The target is a DUF4189 domain-containing protein from an unclassified Dyella.

Target sequence: MRYLSRWGSIATSNTTQKMGVSFGELSQSIAQRNAMERCASPDCRIDFTYRDQCVAVAWGATYSSMSSAMTVDEASAISMKRCRKKTSDCQIVYTECSPAEQVP

Starting nanobody binder: QVQLVESGGGLVQAGGSLRLSCAASGYTDGINAMGWYRQAPGKERELVAGIELRYGVTYYADSVKGRFTISRDNAKNTVYLQMNSLKPEDTAVYYCAARDVYYRGKQYWGQGTQVTVSS

Folding the sequences together gives this model.
């Protein structure tokens, strides 16, 4: 029984405040490239890359946190805890999973 | 742009229940989180409940945990706030808010609906 890794990534721009995301990609480089393309700004940068896990992004008044874990609930709890330590009005605004794919 | 329309506010006795609704319309394809804020006279606006629309992850302020439940109907682009065991301290204008996941700084607001809880 074999598993192939699946990747996700998040890119952000400070000038436009856009966030580009990718998930389920076959490699780290594909995930990062697709996130950067979807962020679509010259100052975009990769903020987070993960594989075989779920991601959660928490956004508060003055701070954002991103964390991954095996489940959305775990990732969300971590991101919220980190956000609430730094700022007010924290809310989960994005979750996604990129589980490994089982192949024969 | 996104329009948010709240409904369901009103006057209720302590211990009673109300259900708020917020329907989103317009250019909604980037909206991935919605929630409810409240503001009492002389106080700052506070987030009371939120929901991430993709996987349904919820948040509740400590003051409302166990009493309020946020839920969604994605087919109608609507979120609900079920408010049970209401207290006079819950009296406030309740605002629906929505966040565009692709533009972190952009948040949309409804006009607000008054909830008044009498003792």

All structures and binding effects here are computed predictions, plausible but not measured.

Q: Is the p.Ile51Met candidate predicted to bind more strongly than the starting baseline?

A: No, about equally. In the binder's CDR2 loop, Ile51 only grazes target Gln91, and methionine finds no steady partner. Contacts gained elsewhere bring no clear benefit, so Ile51 stays.

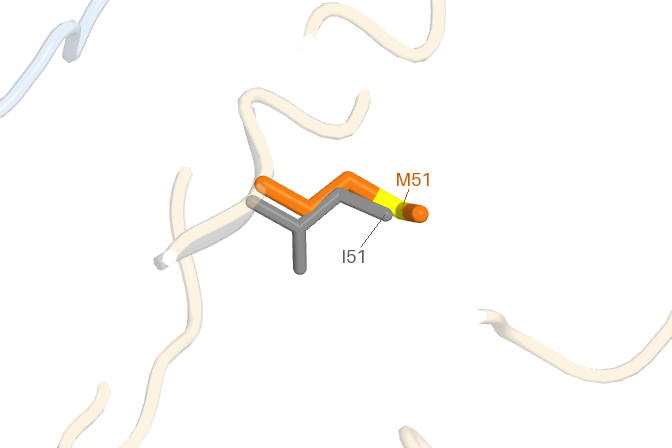
The p.Ile51Met change, old side chain gray and new orange; target residues, blue in close-ups, are too distant to appear. Throughout, dashed lines are the polar contacts of just the one model drawn; the description keeps to bonds found in a majority of the models.

Q: Does p.Val101Ile help or harm predicted binding?

A: It helps. In CDR3, Val101 rests against target Tyr94, while isoleucine also reaches target Met19. Its extra carbon probably covers this hydrophobic patch better. This candidate becomes the baseline.

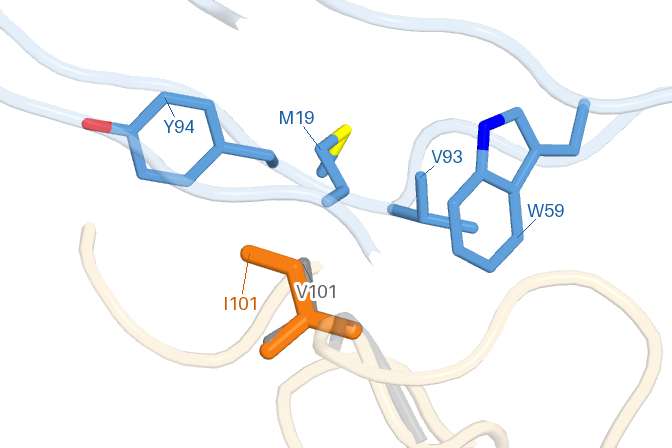
The p.Val101Ile change with target Met19, Trp59, Val93 and Tyr94.

Q: How does p.Tyr55Gln compare with the baseline?

A: It probably matches it. In CDR2, glutamine keeps tyrosine's packing against target Val72 and Thr95 but loses Glu96 and Cys97, suggesting that those contacts add little. Tyr55 stays.

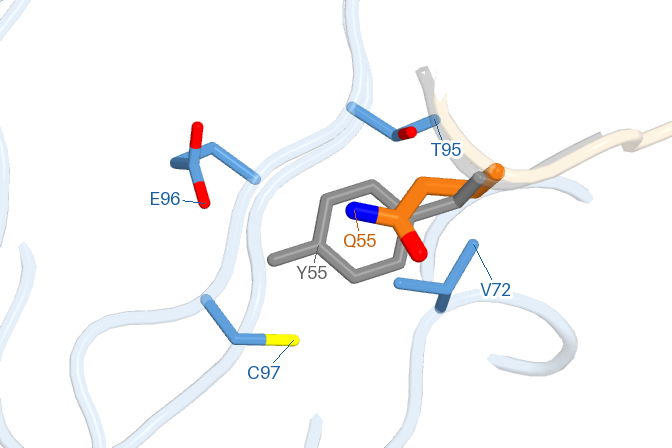
The p.Tyr55Gln change with target Val72, Thr95, Glu96 and Cys97.

Q: Any binding penalty from p.Tyr59Asn?

A: None; it brings a large predicted bonus. This CDR2 residue stops packing against target Gln91 and Ile92 but still touches Met80 and hydrogen-bonds to the Ile92 backbone. The backbones of binder Met34 and Leu47 gain hydrogen bonds to target Gln91 and Asp89, respectively, so the smaller side chain may let the binder settle better. This is the new baseline.

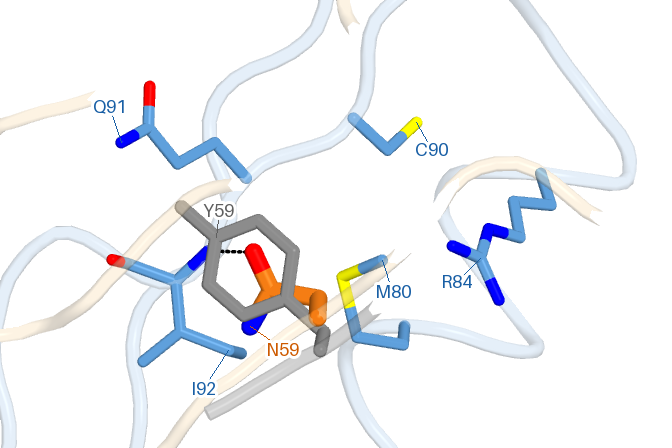
The p.Tyr59Asn change with target Met80, Arg84, Cys90, Gln91 and Ile92.

Q: Is the p.Tyr102Phe candidate a stronger binder than the baseline?

A: No, it is predicted to be equivalent. This CDR3 position bonds backbone to backbone with target Met19, which needs no side-chain hydroxyl. Tyr102 stays.

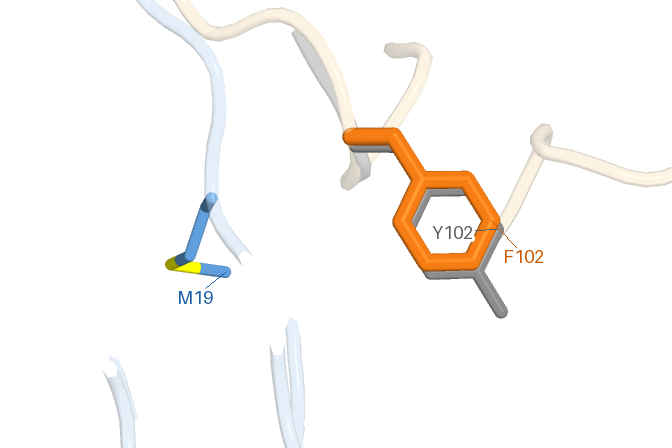
The p.Tyr102Phe change with target Met19.

Q: Does p.Asn59Tyr/p.Tyr103Leu/p.Arg104Phe help or harm?

A: It greatly harms predicted binding. Binder residue 59 loses its hydrogen bond to target Ile92. In CDR3, Leu103 still touches target Lys18, while Phe104 trades arginine's hydrogen bonds to target Gly60 and Ser64 for more hydrophobic packing. Undoing the earlier gain at 59 is a likely contributor, though the changes are not separated here. The baseline stands.

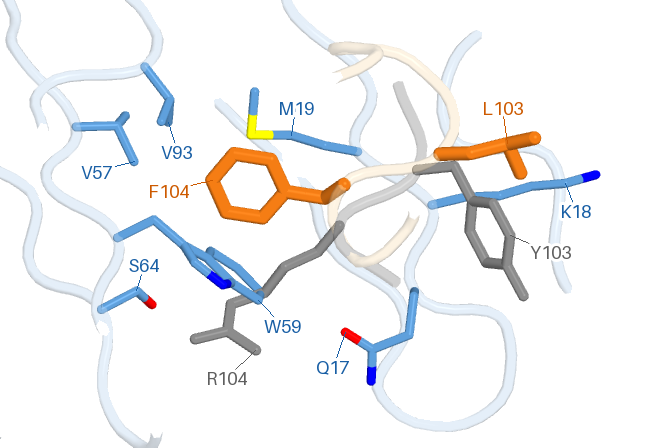
The p.Arg104Phe and p.Tyr103Leu changes with target Gln17, Lys18, Met19, Trp59 and Ser64.

Q: How does p.Gly35Tyr/p.Arg99Tyr/p.Arg104Gln fare against the baseline?

A: It probably underperforms by a wide margin. Tyr35 in CDR1 gains packing against target Gln91, and Tyr99 in CDR3 reaches target Val93 as well as Trp59. However, Gln104 loses arginine's hydrogen bonds, and binder Met34 and Leu47 lose their backbone bonds to the target. Added bulk may disturb the fit, but no single change can be blamed. None is kept.

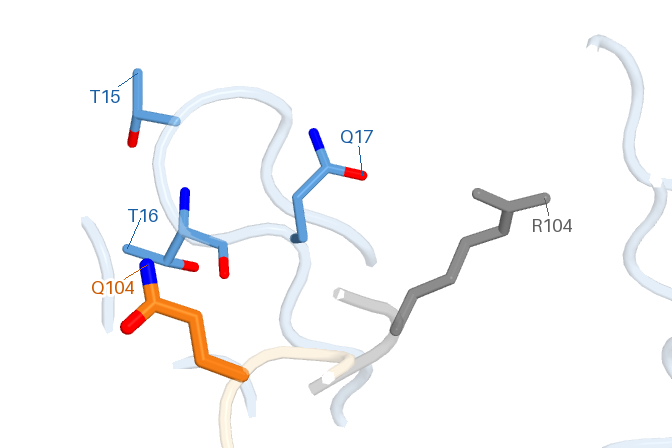
The p.Arg104Gln change with target Thr15, Thr16 and Gln17, the old binder overlaid on the new pose.

Q: Any penalty from p.Tyr55Gln now that the binder carries Asn59?

A: None is predicted, and no bonus either. Glutamine replaces tyrosine's broad packing and its bond to target Glu96 with a hydrogen bond to target Thr95, apparently an even trade. The baseline is unchanged.

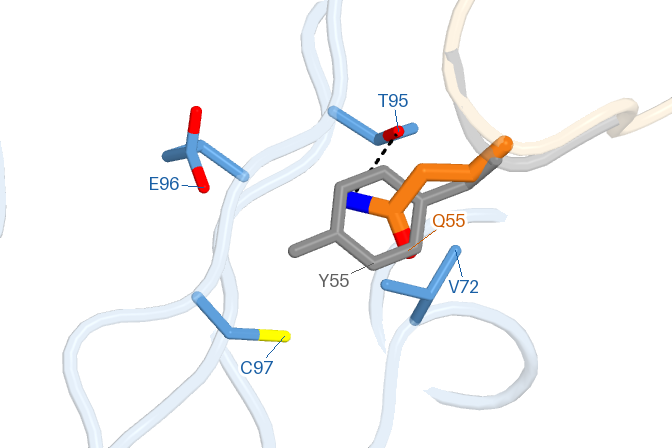
The p.Tyr55Gln change beside target Val72, Thr95, Glu96 and Cys97.

Q: Does p.Glu52Gly make a stronger binder?

A: No, it is predicted to be far weaker. Glu52 in CDR2 lies along the target strand from Ile92 to Thr95, hydrogen-bonding to Thr95. Glycine has no lasting contact, and binder Asn32 and Asn59 also lose their bonds to that strand. A side chain here may support the surrounding interface, and Glu52 stays.

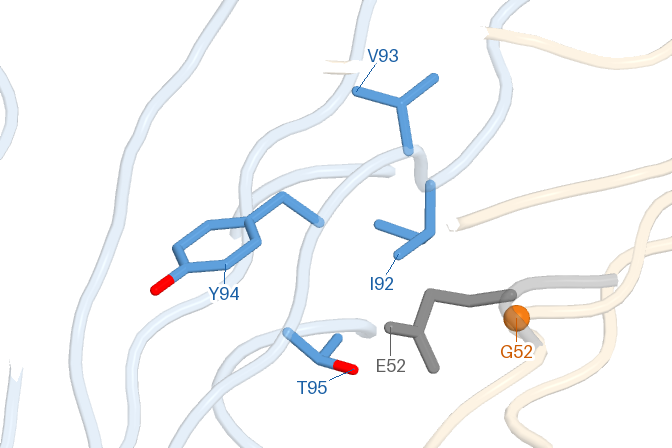
The p.Glu52Gly change with target Ile92, Val93, Tyr94 and Thr95.

Q: Does p.Tyr55His/p.Ile101Phe/p.Arg104Asp help or harm?

A: It helps predicted binding. His55 hydrogen-bonds to target Thr95 instead of Glu96. Where Ile101 touches target Val93 and Tyr94, Phe101 covers Met19, Trp59 and Val93, and it takes over the backbone bond to Met19 from binder Tyr102. Asp104 gives up arginine's hydrogen bonds and its contact with target Trp59. The phenyl ring may compensate, but the credit belongs to the set, which becomes the baseline.

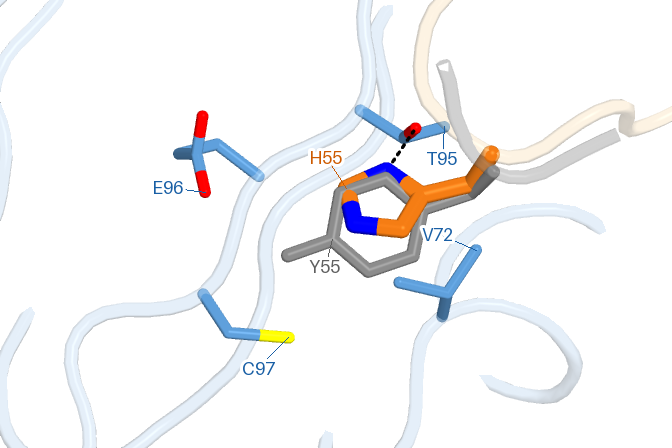
The p.Tyr55His change with target Val72, Thr95, Glu96 and Cys97.

Q: How does p.Val57Ser compare with this baseline?

A: It probably underperforms. Val57 in CDR2 sits against target Ile92, which serine merely brushes, and binder Asn59 loses its bond to that residue's backbone. A small polar group seems a poor cover for this hydrophobic spot. Val57 stays.

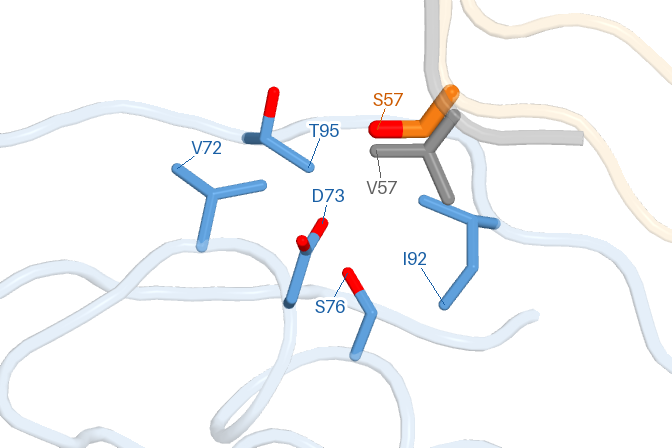
The p.Val57Ser change with target Val72, Asp73, Ser76, Ile92 and Thr95.

Q: Any binding penalty from p.Arg54Leu/p.Asn59Lys/p.Tyr103Arg?

A: Yes, a large predicted penalty. Binder Arg54 and Tyr103 only skim the target, whereas Asn59 engages target Met80 and Ile92, making its replacement a suspect. The candidate cannot be placed reliably on the target, so contacts cannot settle the cause. The baseline stands.

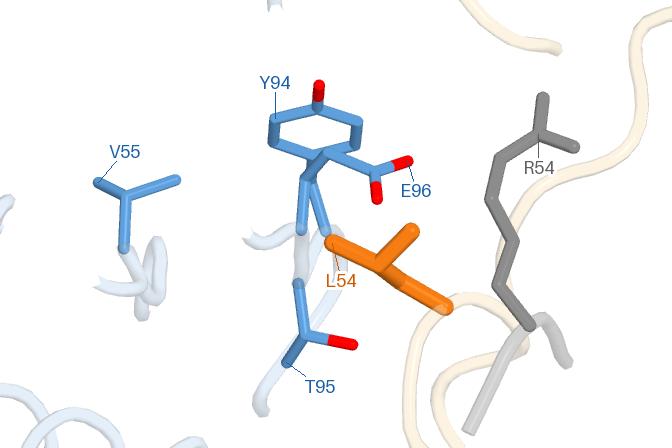
The p.Arg54Leu change, overlaid on the earlier pose, with target Val55, Tyr94, Thr95 and Glu96.

Q: Is the p.Phe101Tyr candidate a stronger binder?

A: No, it is modelled as equivalent. Both rings cover target Met19, Trp59 and Val93 with the backbone bond intact, so the hydroxyl appears to add nothing. Phe101 stays.

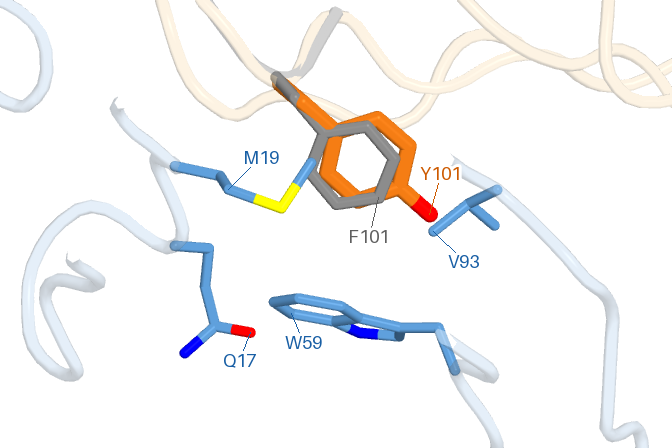
The p.Phe101Tyr change with target Gln17, Met19, Trp59 and Val93.

Q: Does p.Glu52Thr help or harm predicted binding?

A: Neither, really. Threonine loses the hydrogen bonds to target Thr95 and packs only against Ile92, yet the neighbouring contacts survive, as they do not with glycine. Modestly filling this space may matter more than glutamate's charge or bonds. Glu52 remains.

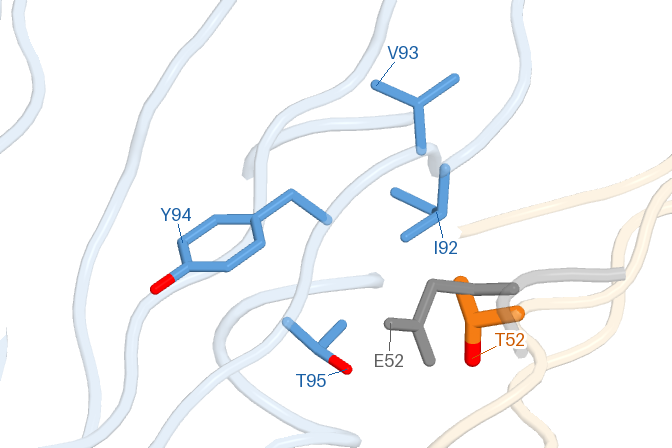
The p.Glu52Thr change with target Ile92, Val93, Tyr94 and Thr95.

Q: How does p.Glu52Phe fare against the baseline?

A: It probably falls far short. Phenylalanine covers the same target strand without the Thr95 hydrogen bonds, and the binder shifts. Its Ala33, Met34 and Leu47 lose contacts with target Val93, Gln91 and Asp89, respectively. Since threonine manages without the Thr95 bonds, bulk is the likelier problem. The change is dropped.

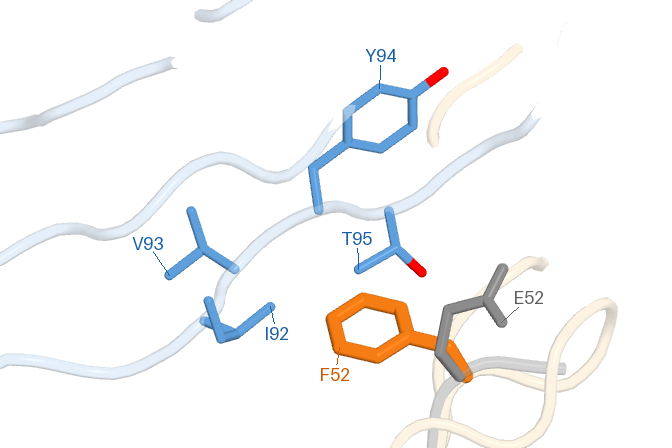
The p.Glu52Phe change with target Ile92 through Thr95, the old binder overlaid on the new pose.

Q: Any binding penalty from p.Phe101Gln/p.Tyr102Lys/p.Gly105Glu?

A: Yes, a large one is predicted. In CDR3, Gln101 loses the hydrophobic packing and the backbone bond to target Met19, and Lys102 leaves target Val21, while Glu105 gains contact with target Gln17. Polar side chains probably suit this patch less than rings do, though their separate effects are unknown. None is kept.

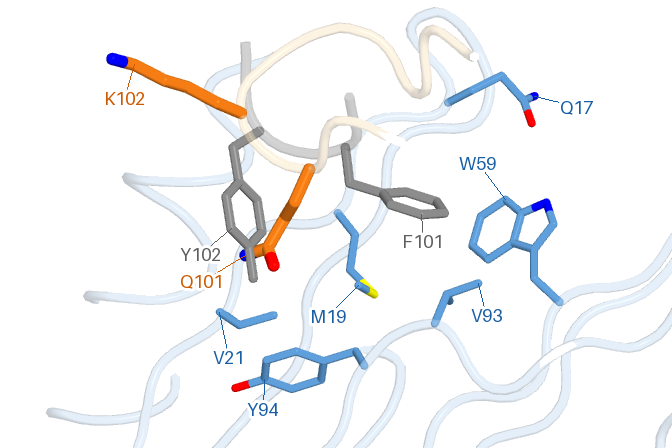
The p.Phe101Gln and p.Tyr102Lys changes with target Gln17, Met19, Val21, Trp59 and Val93.

Q: Does p.Glu52Gly/p.Val57Ile/p.Phe101Leu make a stronger binder?

A: No, it is predicted to be weaker. Leu101 keeps phenylalanine's partners and Ile57 adds target Val72 to Ile92, but Gly52 nearly loses touch with the target strand. Given its effect alone, glycine is the likely cause, perhaps softened by the other changes. The baseline stands.

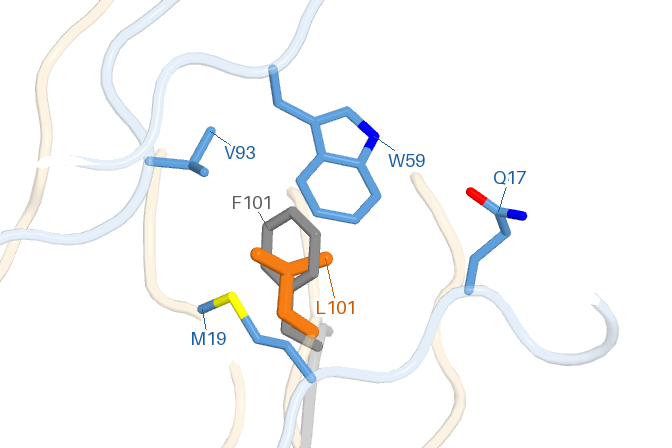
The p.Phe101Leu change with target Gln17, Met19, Trp59 and Val93.

The best design overall carries p.Tyr55His/p.Tyr59Asn/p.Val101Phe/p.Arg104Asp. It is predicted to bind far better than the start, with a confidently modelled interface.

Final sequence: QVQLVESGGGLVQAGGSLRLSCAASGYTDGINAMGWYRQAPGKERELVAGIELRHGVTNYADSVKGRFTISRDNAKNTVYLQMNSLKPEDTAVYYCAARDFYYDGKQYWGQGTQVTVSS

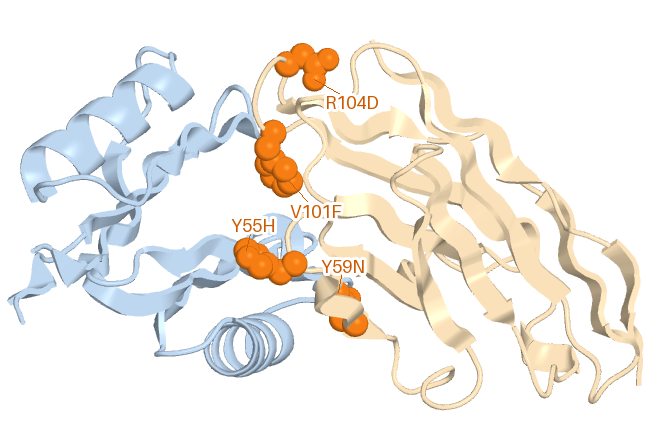
The final complex, target pale blue and binder pale orange, with side chains that differ from the start as orange spheres.

The predictions favor a binder that sits snugly along target Asp89 to Thr95, held partly by backbone bonds from binder Met34 and Leu47. In CDR2, they favor asparagine over tyrosine at 59, a hydrophobic side chain such as valine at 57, and a moderately sized one at 52, either glutamate or threonine. Binder position 55 is more forgiving.

In CDR3, they favor a large hydrophobic residue at 101, with phenylalanine or tyrosine covering target Met19, Trp59 and Val93, beside a ring at 102. Arginine at 104 appears dispensable in that setting. The predictions argue against glycine or phenylalanine at binder position 52, serine at 57, and combinations that replace the rings at 101 and 102 with polar side chains or add bulk at the cost of the backbone bonds.